# Designing a minibinder against a Swt1-like HEPN domain

A cysteine, set among alanines and larger hydrophobic side chains, marked the helical binding site on the target, a bacterial Swt1-like HEPN domain-containing protein.

Target sequence: MAALYVAFFCLENAVRDLISERLLERKGINWWDECVSPKIKRDVESLKVKEEKNKYHAQRSPALIGYTMFGNLAQIIINNWQEFSDLFPDQAWITSRFNDLEMSRNIIMHTGILPDIEIERIESIVRDWIRQVG

Starting binder, 82 residues: SPEDEARAREVAERLAAFLRANRDAPPSEALEREFERLYREVLEALERAPEGRDWALELIEEEIARSPMFLQMFLRIFLRMR

Computed backbone of the complex, before any changes:
Amino acid sequence: MAALYVAFFCLENAVRDLISERLLERKGINWWDECVSPKIKRDVESLKVKEEKNKYHAQRSPALIGYTMFGNLAQIIINNWQEFSDLFPDQAWITSRFNDLEMSRNIIMHTGILPDIEIERIESIVRDWIRQVG
Amino acid sequence: SPEDEARAREVAERLAAFLRANRDAPPSEALEREFERLYREVLEALERAPEGRDWALELIEEEIARSPMFLQMFLRIFLRMR
């Protein structure tokens, strides 16, 4: 389970890095305001306020994208598809995998345990990511 | 036990220091092998001191997040450990 937690963390941050680098390069320094939907901005702000009420204990990130989850990340990619379409075969590739990741994280959060078959799905997704982007 | 917790902190701090010291290093197989070796030590220590898991992982994750190289290395390490 410890390795799985770190794998989710690494994958989330790899996706965040890809989005940040690509959109900064192509849209400029105001990419967050220009490319991210109002709903995602609100979700991020709500989580940021909640985290600020607690001592820093998870990750310290000055960047707003650091507060996004896999569902948010998928929507950012899909909503800006022309900036990412060279890396991925289609939008379904993103939505299918990121939805699975989001569901698996929710299972872990509720039970603390992920069945072996779900772990194998995560491994498959990690392998697919490395193939496409790594 | 307090001894097991102290060991878990020690190995987690050693891995974090390794990541910090090598954040700007070029990718290499040797670097990835050392990362994997240190991470396996952390996992072994956490088996004996599971109550230390949250802070040990948080410490390590903070350093990994500062380097795209280490994010990718960890994903490869993860696949090898499975």

Every structure and every effect on binding described here came from computation, and none was measured.

The cysteine, target C10, lay against binder I64, L71, F74 and L75. The binder's fourth helix spanned the target helix bearing C10 and another bearing E123, V126 and R127, while its second and third helices met the target near the N-terminus. Each trial applied one or two swaps to the template, the best design up to that point, and was ranked against it.

## Trial 1: L71K

The swap L71K ranked higher and became the template. In the binder's fourth helix, leucine had rested against target C10 and N13. Lysine kept those contacts and added a salt bridge to target D17, while binder L75 gained contact with target I130. Lysine probably suited this spot because its hydrocarbon stem could pack while its charged tip reached the acid.

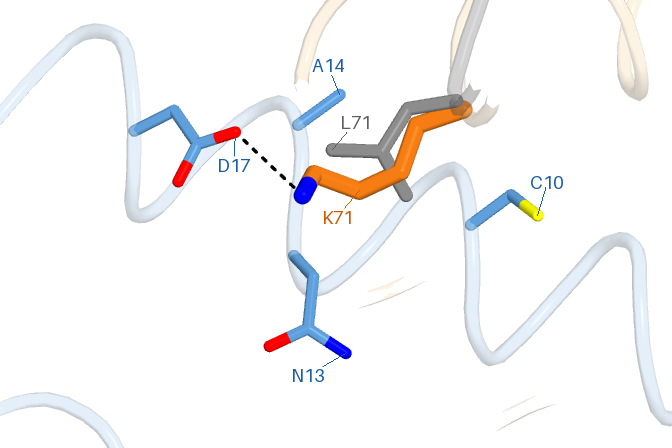
The swap L71K, with the old side chain in gray, the new one in orange, and target C10, N13, A14 and D17 in blue. Each close-up shows one of several predicted models, with close polar atoms joined by dashes; some don't hold up in repeat predictions, and the text doesn't count them.

## Trial 2: R82K

R82K left the ranking about the same, and the template stayed. At the binder's C-terminus, arginine and lysine each lay against target E123 and formed a salt bridge with it, so the interaction changed little.

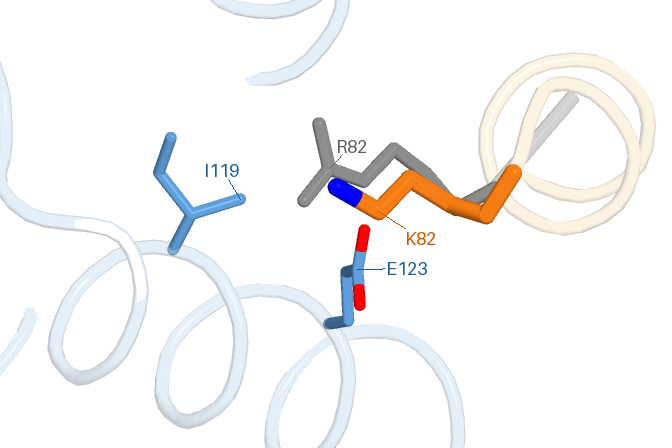
R82K beside target I119 and E123.

## Trial 3: E61M and F78A

Together, E61M and F78A ranked lower and were dropped. In the third helix, methionine kept glutamate's contacts with target Y5 and F9 and added V6. In the fourth, phenylalanine had reached across target A3, L4, A7, E123 and V126, whereas alanine only grazed A7. Loss of the ring was the likelier cause, although neither swap was tested alone.

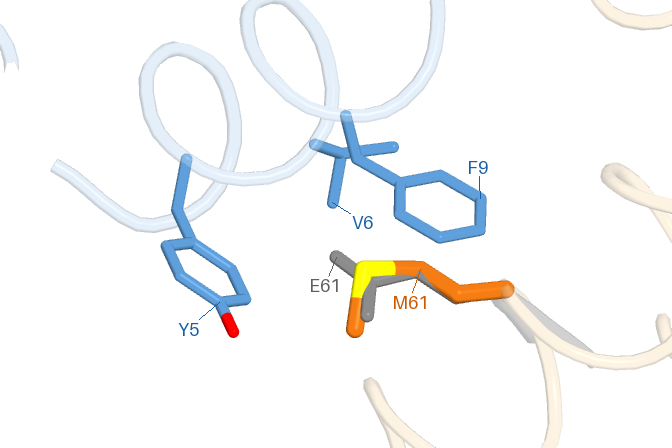
E61M with target Y5, V6 and F9.

## Trial 4: L79R

With L79R, the design ranked far lower, so leucine stayed. From the fourth helix it had nestled against target E123, V126 and R127, but arginine retained only R127. The swap probably cost hydrophobic packing on the valine while placing a positive charge beside another.

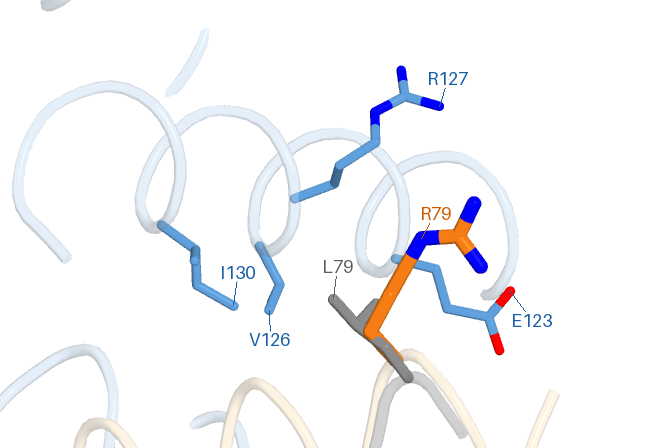
L79R near target E123, V126, R127 and I130.

## Trial 5: K71F

K71F ranked lower and was set aside. The ring kept contact with target C10 and N13 and added A14, while binder L57 and I64 picked up target Y5 and F9, respectively. The salt bridge to target D17 was gone, however, and the extra packing apparently did not repay that loss.

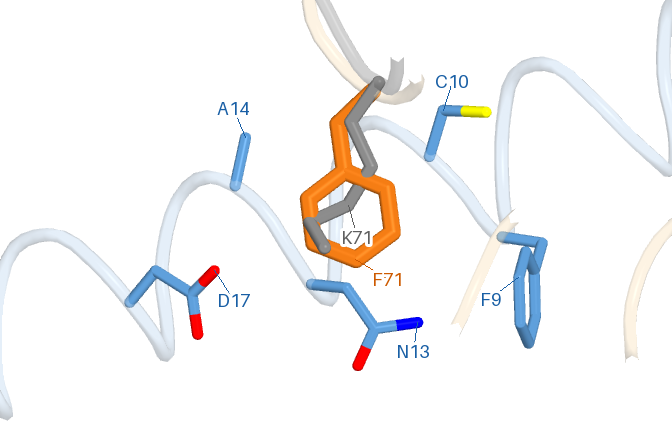
K71F among target F9, C10, N13, A14 and D17.

## Trial 6: F78Y

F78Y ranked about level with the template and was not kept. Tyrosine still covered target A3, L4 and A7 but lost phenylalanine's contacts with E123 and V126. An aromatic ring against the target's N-terminal helix seemed enough to hold the ranking.

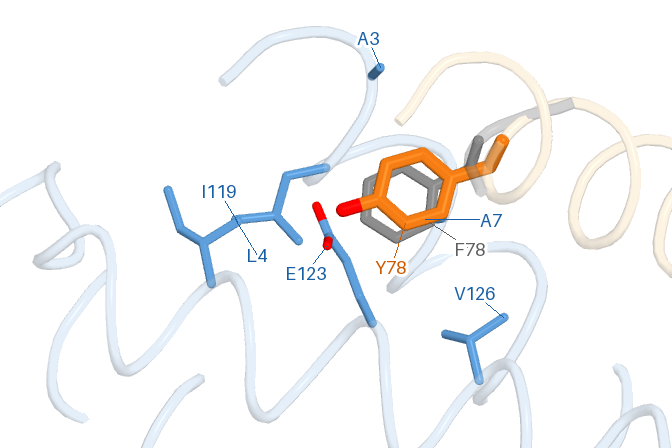
F78Y with target A3, L4, A7, I119, E123 and V126.

## Trial 7: K71D

The charge reversal K71D ranked lower, and lysine remained. Aspartate still touched target C10, but it lost N13 and put a negative charge near D17, where the salt bridge had been. Binder L75 also lost target I130, although binder L57 gained target Y5. Repulsion between the acids plausibly added to the cost of the missing bridge.

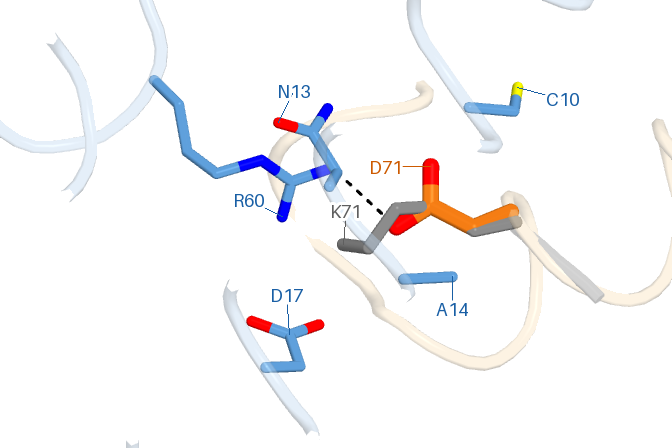
K71D near target C10, N13, A14 and D17.

## Trial 8: L57V and L79I

The pair L57V and L79I made little difference to the ranking, and neither was carried forward. In the third helix, valine kept leucine's contact with target A2 and added V6. Isoleucine at binder position 79 held target V126 and R127 while trading E123 for I130. Both positions appeared to tolerate another branched hydrophobic residue, though opposing effects could have cancelled.

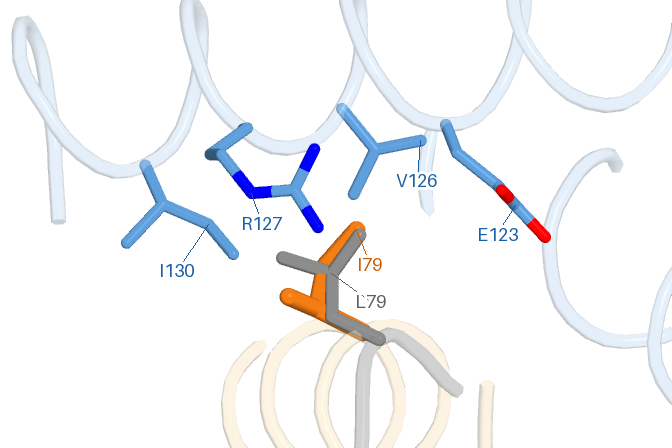
L79I beside target E123, V126, R127 and I130.

## Trial 9: P68T

P68T ranked higher and joined the template. Proline, near the start of the fourth helix, had only brushed target D17 and E21. Threonine formed a hydrogen bond to D17, and binder K71 gained contact with target A14. The benefit probably came from offering this acidic patch a hydrogen-bond donor, which proline lacks.

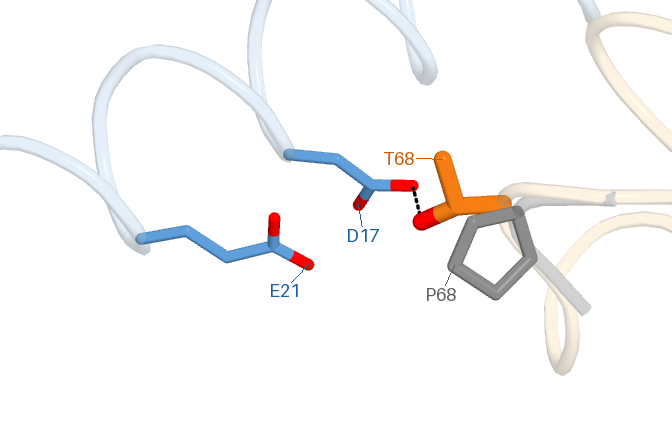
P68T with target D17 and E21.

## Trial 10: F78Y

Repeated on the template carrying T68, F78Y again ranked about the same and was not adopted. This time both rings met target A3, L4, A7 and E123, and the added hydroxyl brought no evident new interaction.

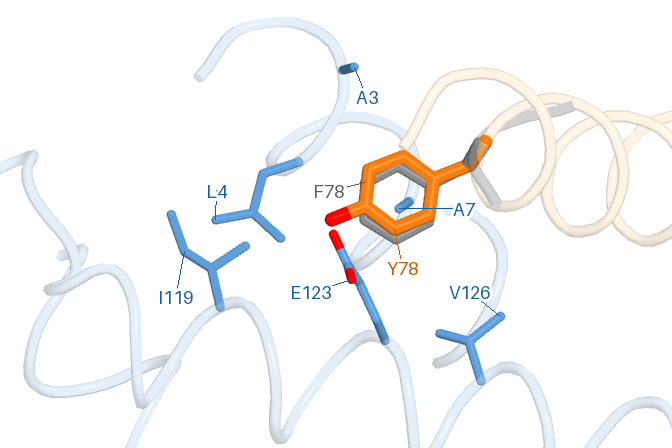
F78Y among target A3, L4, A7, I119, E123 and V126.

## Trial 11: R82K

R82K, also repeated on the newer template, left the ranking essentially unchanged, so arginine stayed. Here lysine scarcely reached target E123, giving up arginine's packing and salt bridge. That this cost so little suggested that the terminal bridge contributed little to predicted binding.

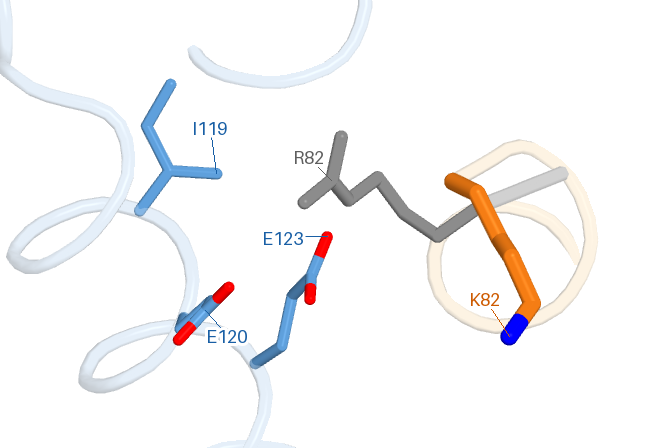
R82K near target I119, E120 and E123.

## Trial 12: Y39F

The design with Y39F ranked higher and became the template. In the starting design, this second-helix tyrosine had hydrogen-bonded to the backbone of target A3, but by this trial it merely leaned on that residue. Phenylalanine touched both target A3 and V6. Binder R53 also gained target Y5, and binder L57 gained target Y5 and V6. Removing the hydroxyl may have let the second and third helices settle more closely onto this nonpolar surface.

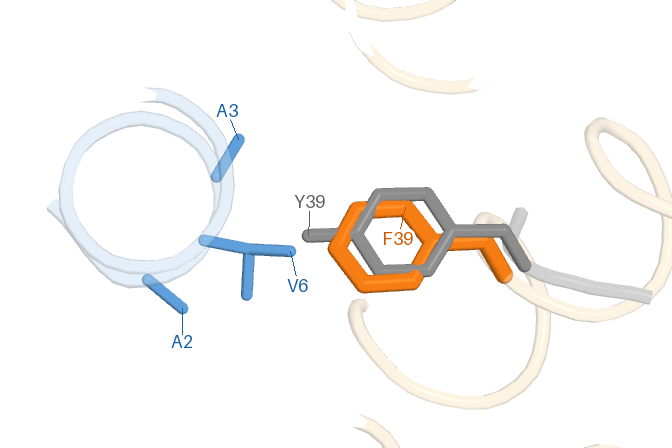
Y39F beside target A2, A3 and V6.

## Trial 13: K71E

K71E ranked lower and was discarded. Glutamate hydrogen-bonded to target N13, but it lost C10 and replaced the salt bridge to D17 with a pairing of like charges. Binder T68 lost its hydrogen bond to D17 too, while binder F74 gained target A3. As with aspartate, an acid seemed poorly matched to this part of the target.

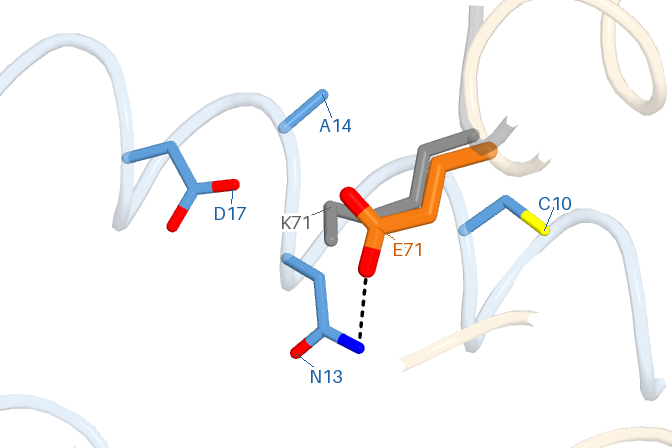
K71E with target C10, N13, A14 and D17.

## Trial 14: L75A

L75A ranked far lower, and leucine was retained. From the middle of the fourth helix, it had reached target A7, C10 and L11 on one helix and V126 and I130 on the other. Alanine touched only I130, probably leaving a hollow at the hydrophobic center of the interface.

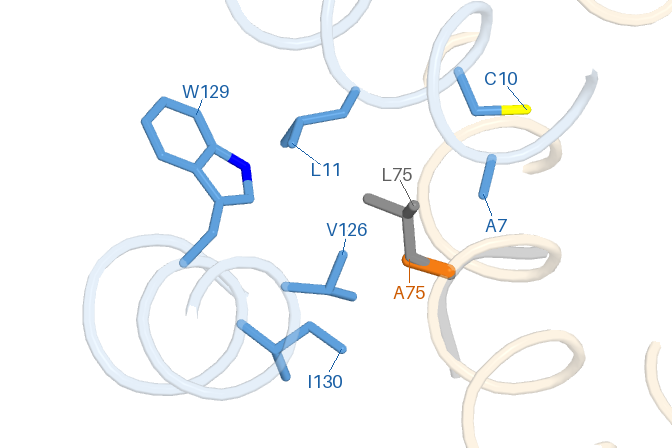
L75A among target A7, C10, L11, V126, W129 and I130.

## Trial 15: L75M

After L75M the ranking hardly moved, and the template stood. Methionine preserved leucine's contacts with target C10, L11, V126 and I130 but lost A7, and binder F74 gained target A3. Set beside the alanine result, this suggested that hydrophobic bulk mattered more here than exact shape.

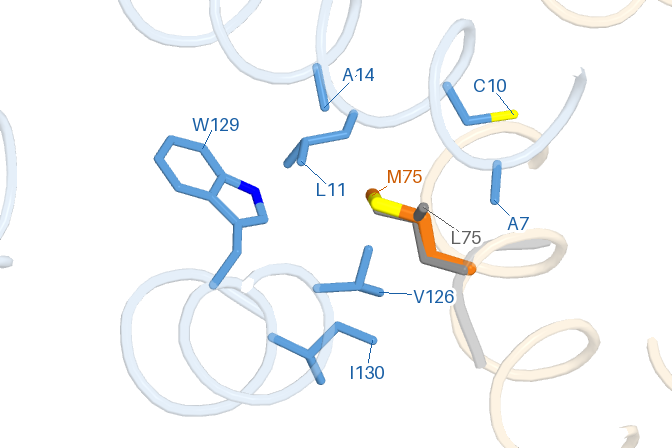
L75M with target A7, C10, L11, A14, V126, W129 and I130.

## Trial 16: F78N

The swap F78N ranked far lower and was rejected. Phenylalanine had covered target A3, L4, A7, E123 and V126. With asparagine, the binder could not be placed reliably on the target, so there were no new contacts to interpret. A small polar amide was presumably a poor substitute for a ring on this largely nonpolar patch.

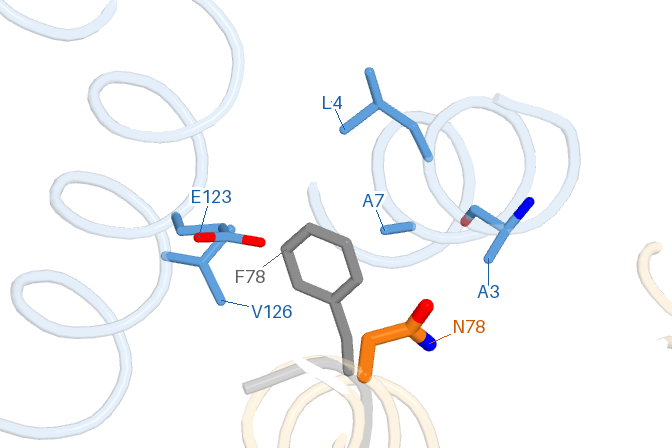
F78N with target A3, L4, A7, E123 and V126.

## Trial 17: T68R

T68R ranked about even with the template, which kept threonine. Arginine exchanged the hydrogen bond to target D17 for a salt bridge to target E21, and binder F74 gained target A3. Engaging either acid appeared to serve about equally well.

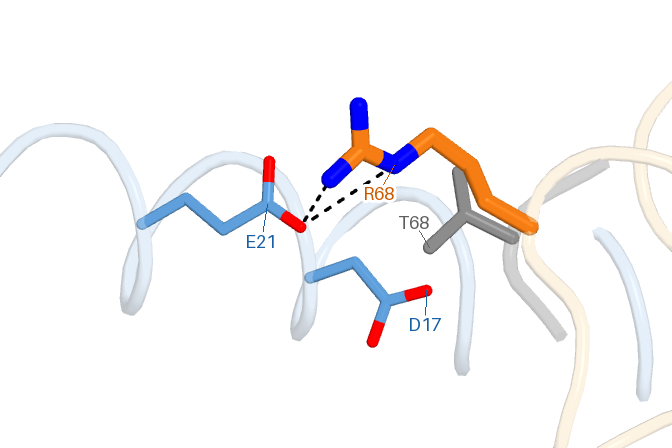
T68R near target D17 and E21.

## Trial 18: E61Q

E61Q produced no real change in rank and was not retained. Glutamate and glutamine both lay against target F9, suggesting that the negative charge mattered little at this binder position.

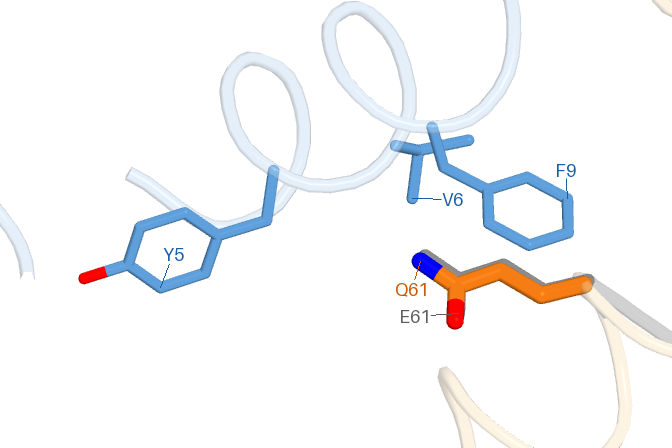
E61Q beside target Y5, V6 and F9.

## Trial 19: Q72H and F78W

Made together, Q72H and F78W ranked higher, and both fourth-helix swaps were kept. Glutamine had made no consistent contact, whereas histidine hydrogen-bonded to target W129 and rested against G134. Tryptophan retained phenylalanine's contacts with target A3, L4, A7, E123 and V126 and extended to I119 and I122. The new hydrogen bond, the broader ring or both could have produced the gain, since neither swap was tested alone.

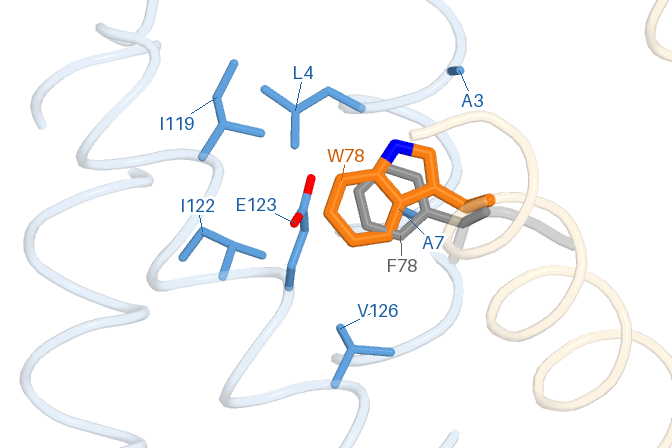
F78W among target A3, L4, A7, I119, I122, E123 and V126.

## The final design

The best design overall came from trial 19 and carried Y39F, P68T, L71K, Q72H and F78W. It ranked far higher than the starting binder, and its interface was predicted with confidence.

Final sequence: SPEDEARAREVAERLAAFLRANRDAPPSEALEREFERLFREVLEALERAPEGRDWALELIEEEIARSTMFKHMFLRIWLRMR

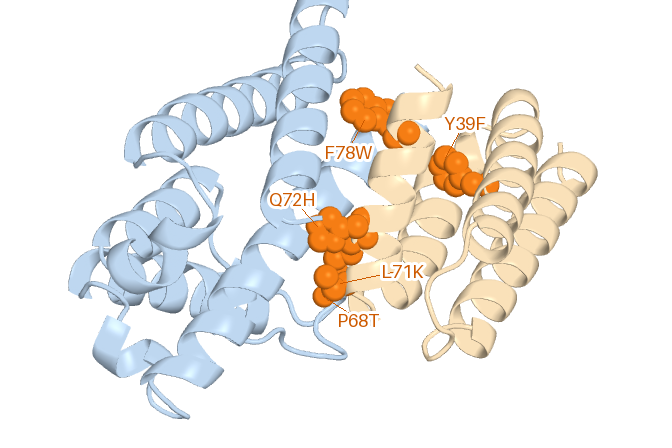
The whole final complex, with the target in pale blue, the binder in pale orange, and side chains that differ from the start as orange spheres.

## What this target wants from a binder

The predictions favored large hydrophobic side chains at binder positions 75, 78 and 79, where the fourth helix met the two target helices. Position 75 took leucine or methionine. Position 78 suited an aromatic ring, with phenylalanine and tyrosine about equal and tryptophan ranking higher when accompanied by H72. Position 79 suited leucine and, in a paired swap, accepted isoleucine.

Beside this core, the predictions favored partners for the target's acids: lysine at binder position 71 for target D17, and threonine or arginine at binder position 68 for target D17 or E21, respectively. At binder position 39, facing target A3 and V6, they preferred phenylalanine to tyrosine. Conservative swaps at binder positions 61 and 82 mattered little.

The predictions weighed against replacing binder K71 with an acid or with phenylalanine. They weighed most heavily against small, polar or charged replacements in the binder's hydrophobic face: alanine at 75, asparagine at 78 and arginine at 79.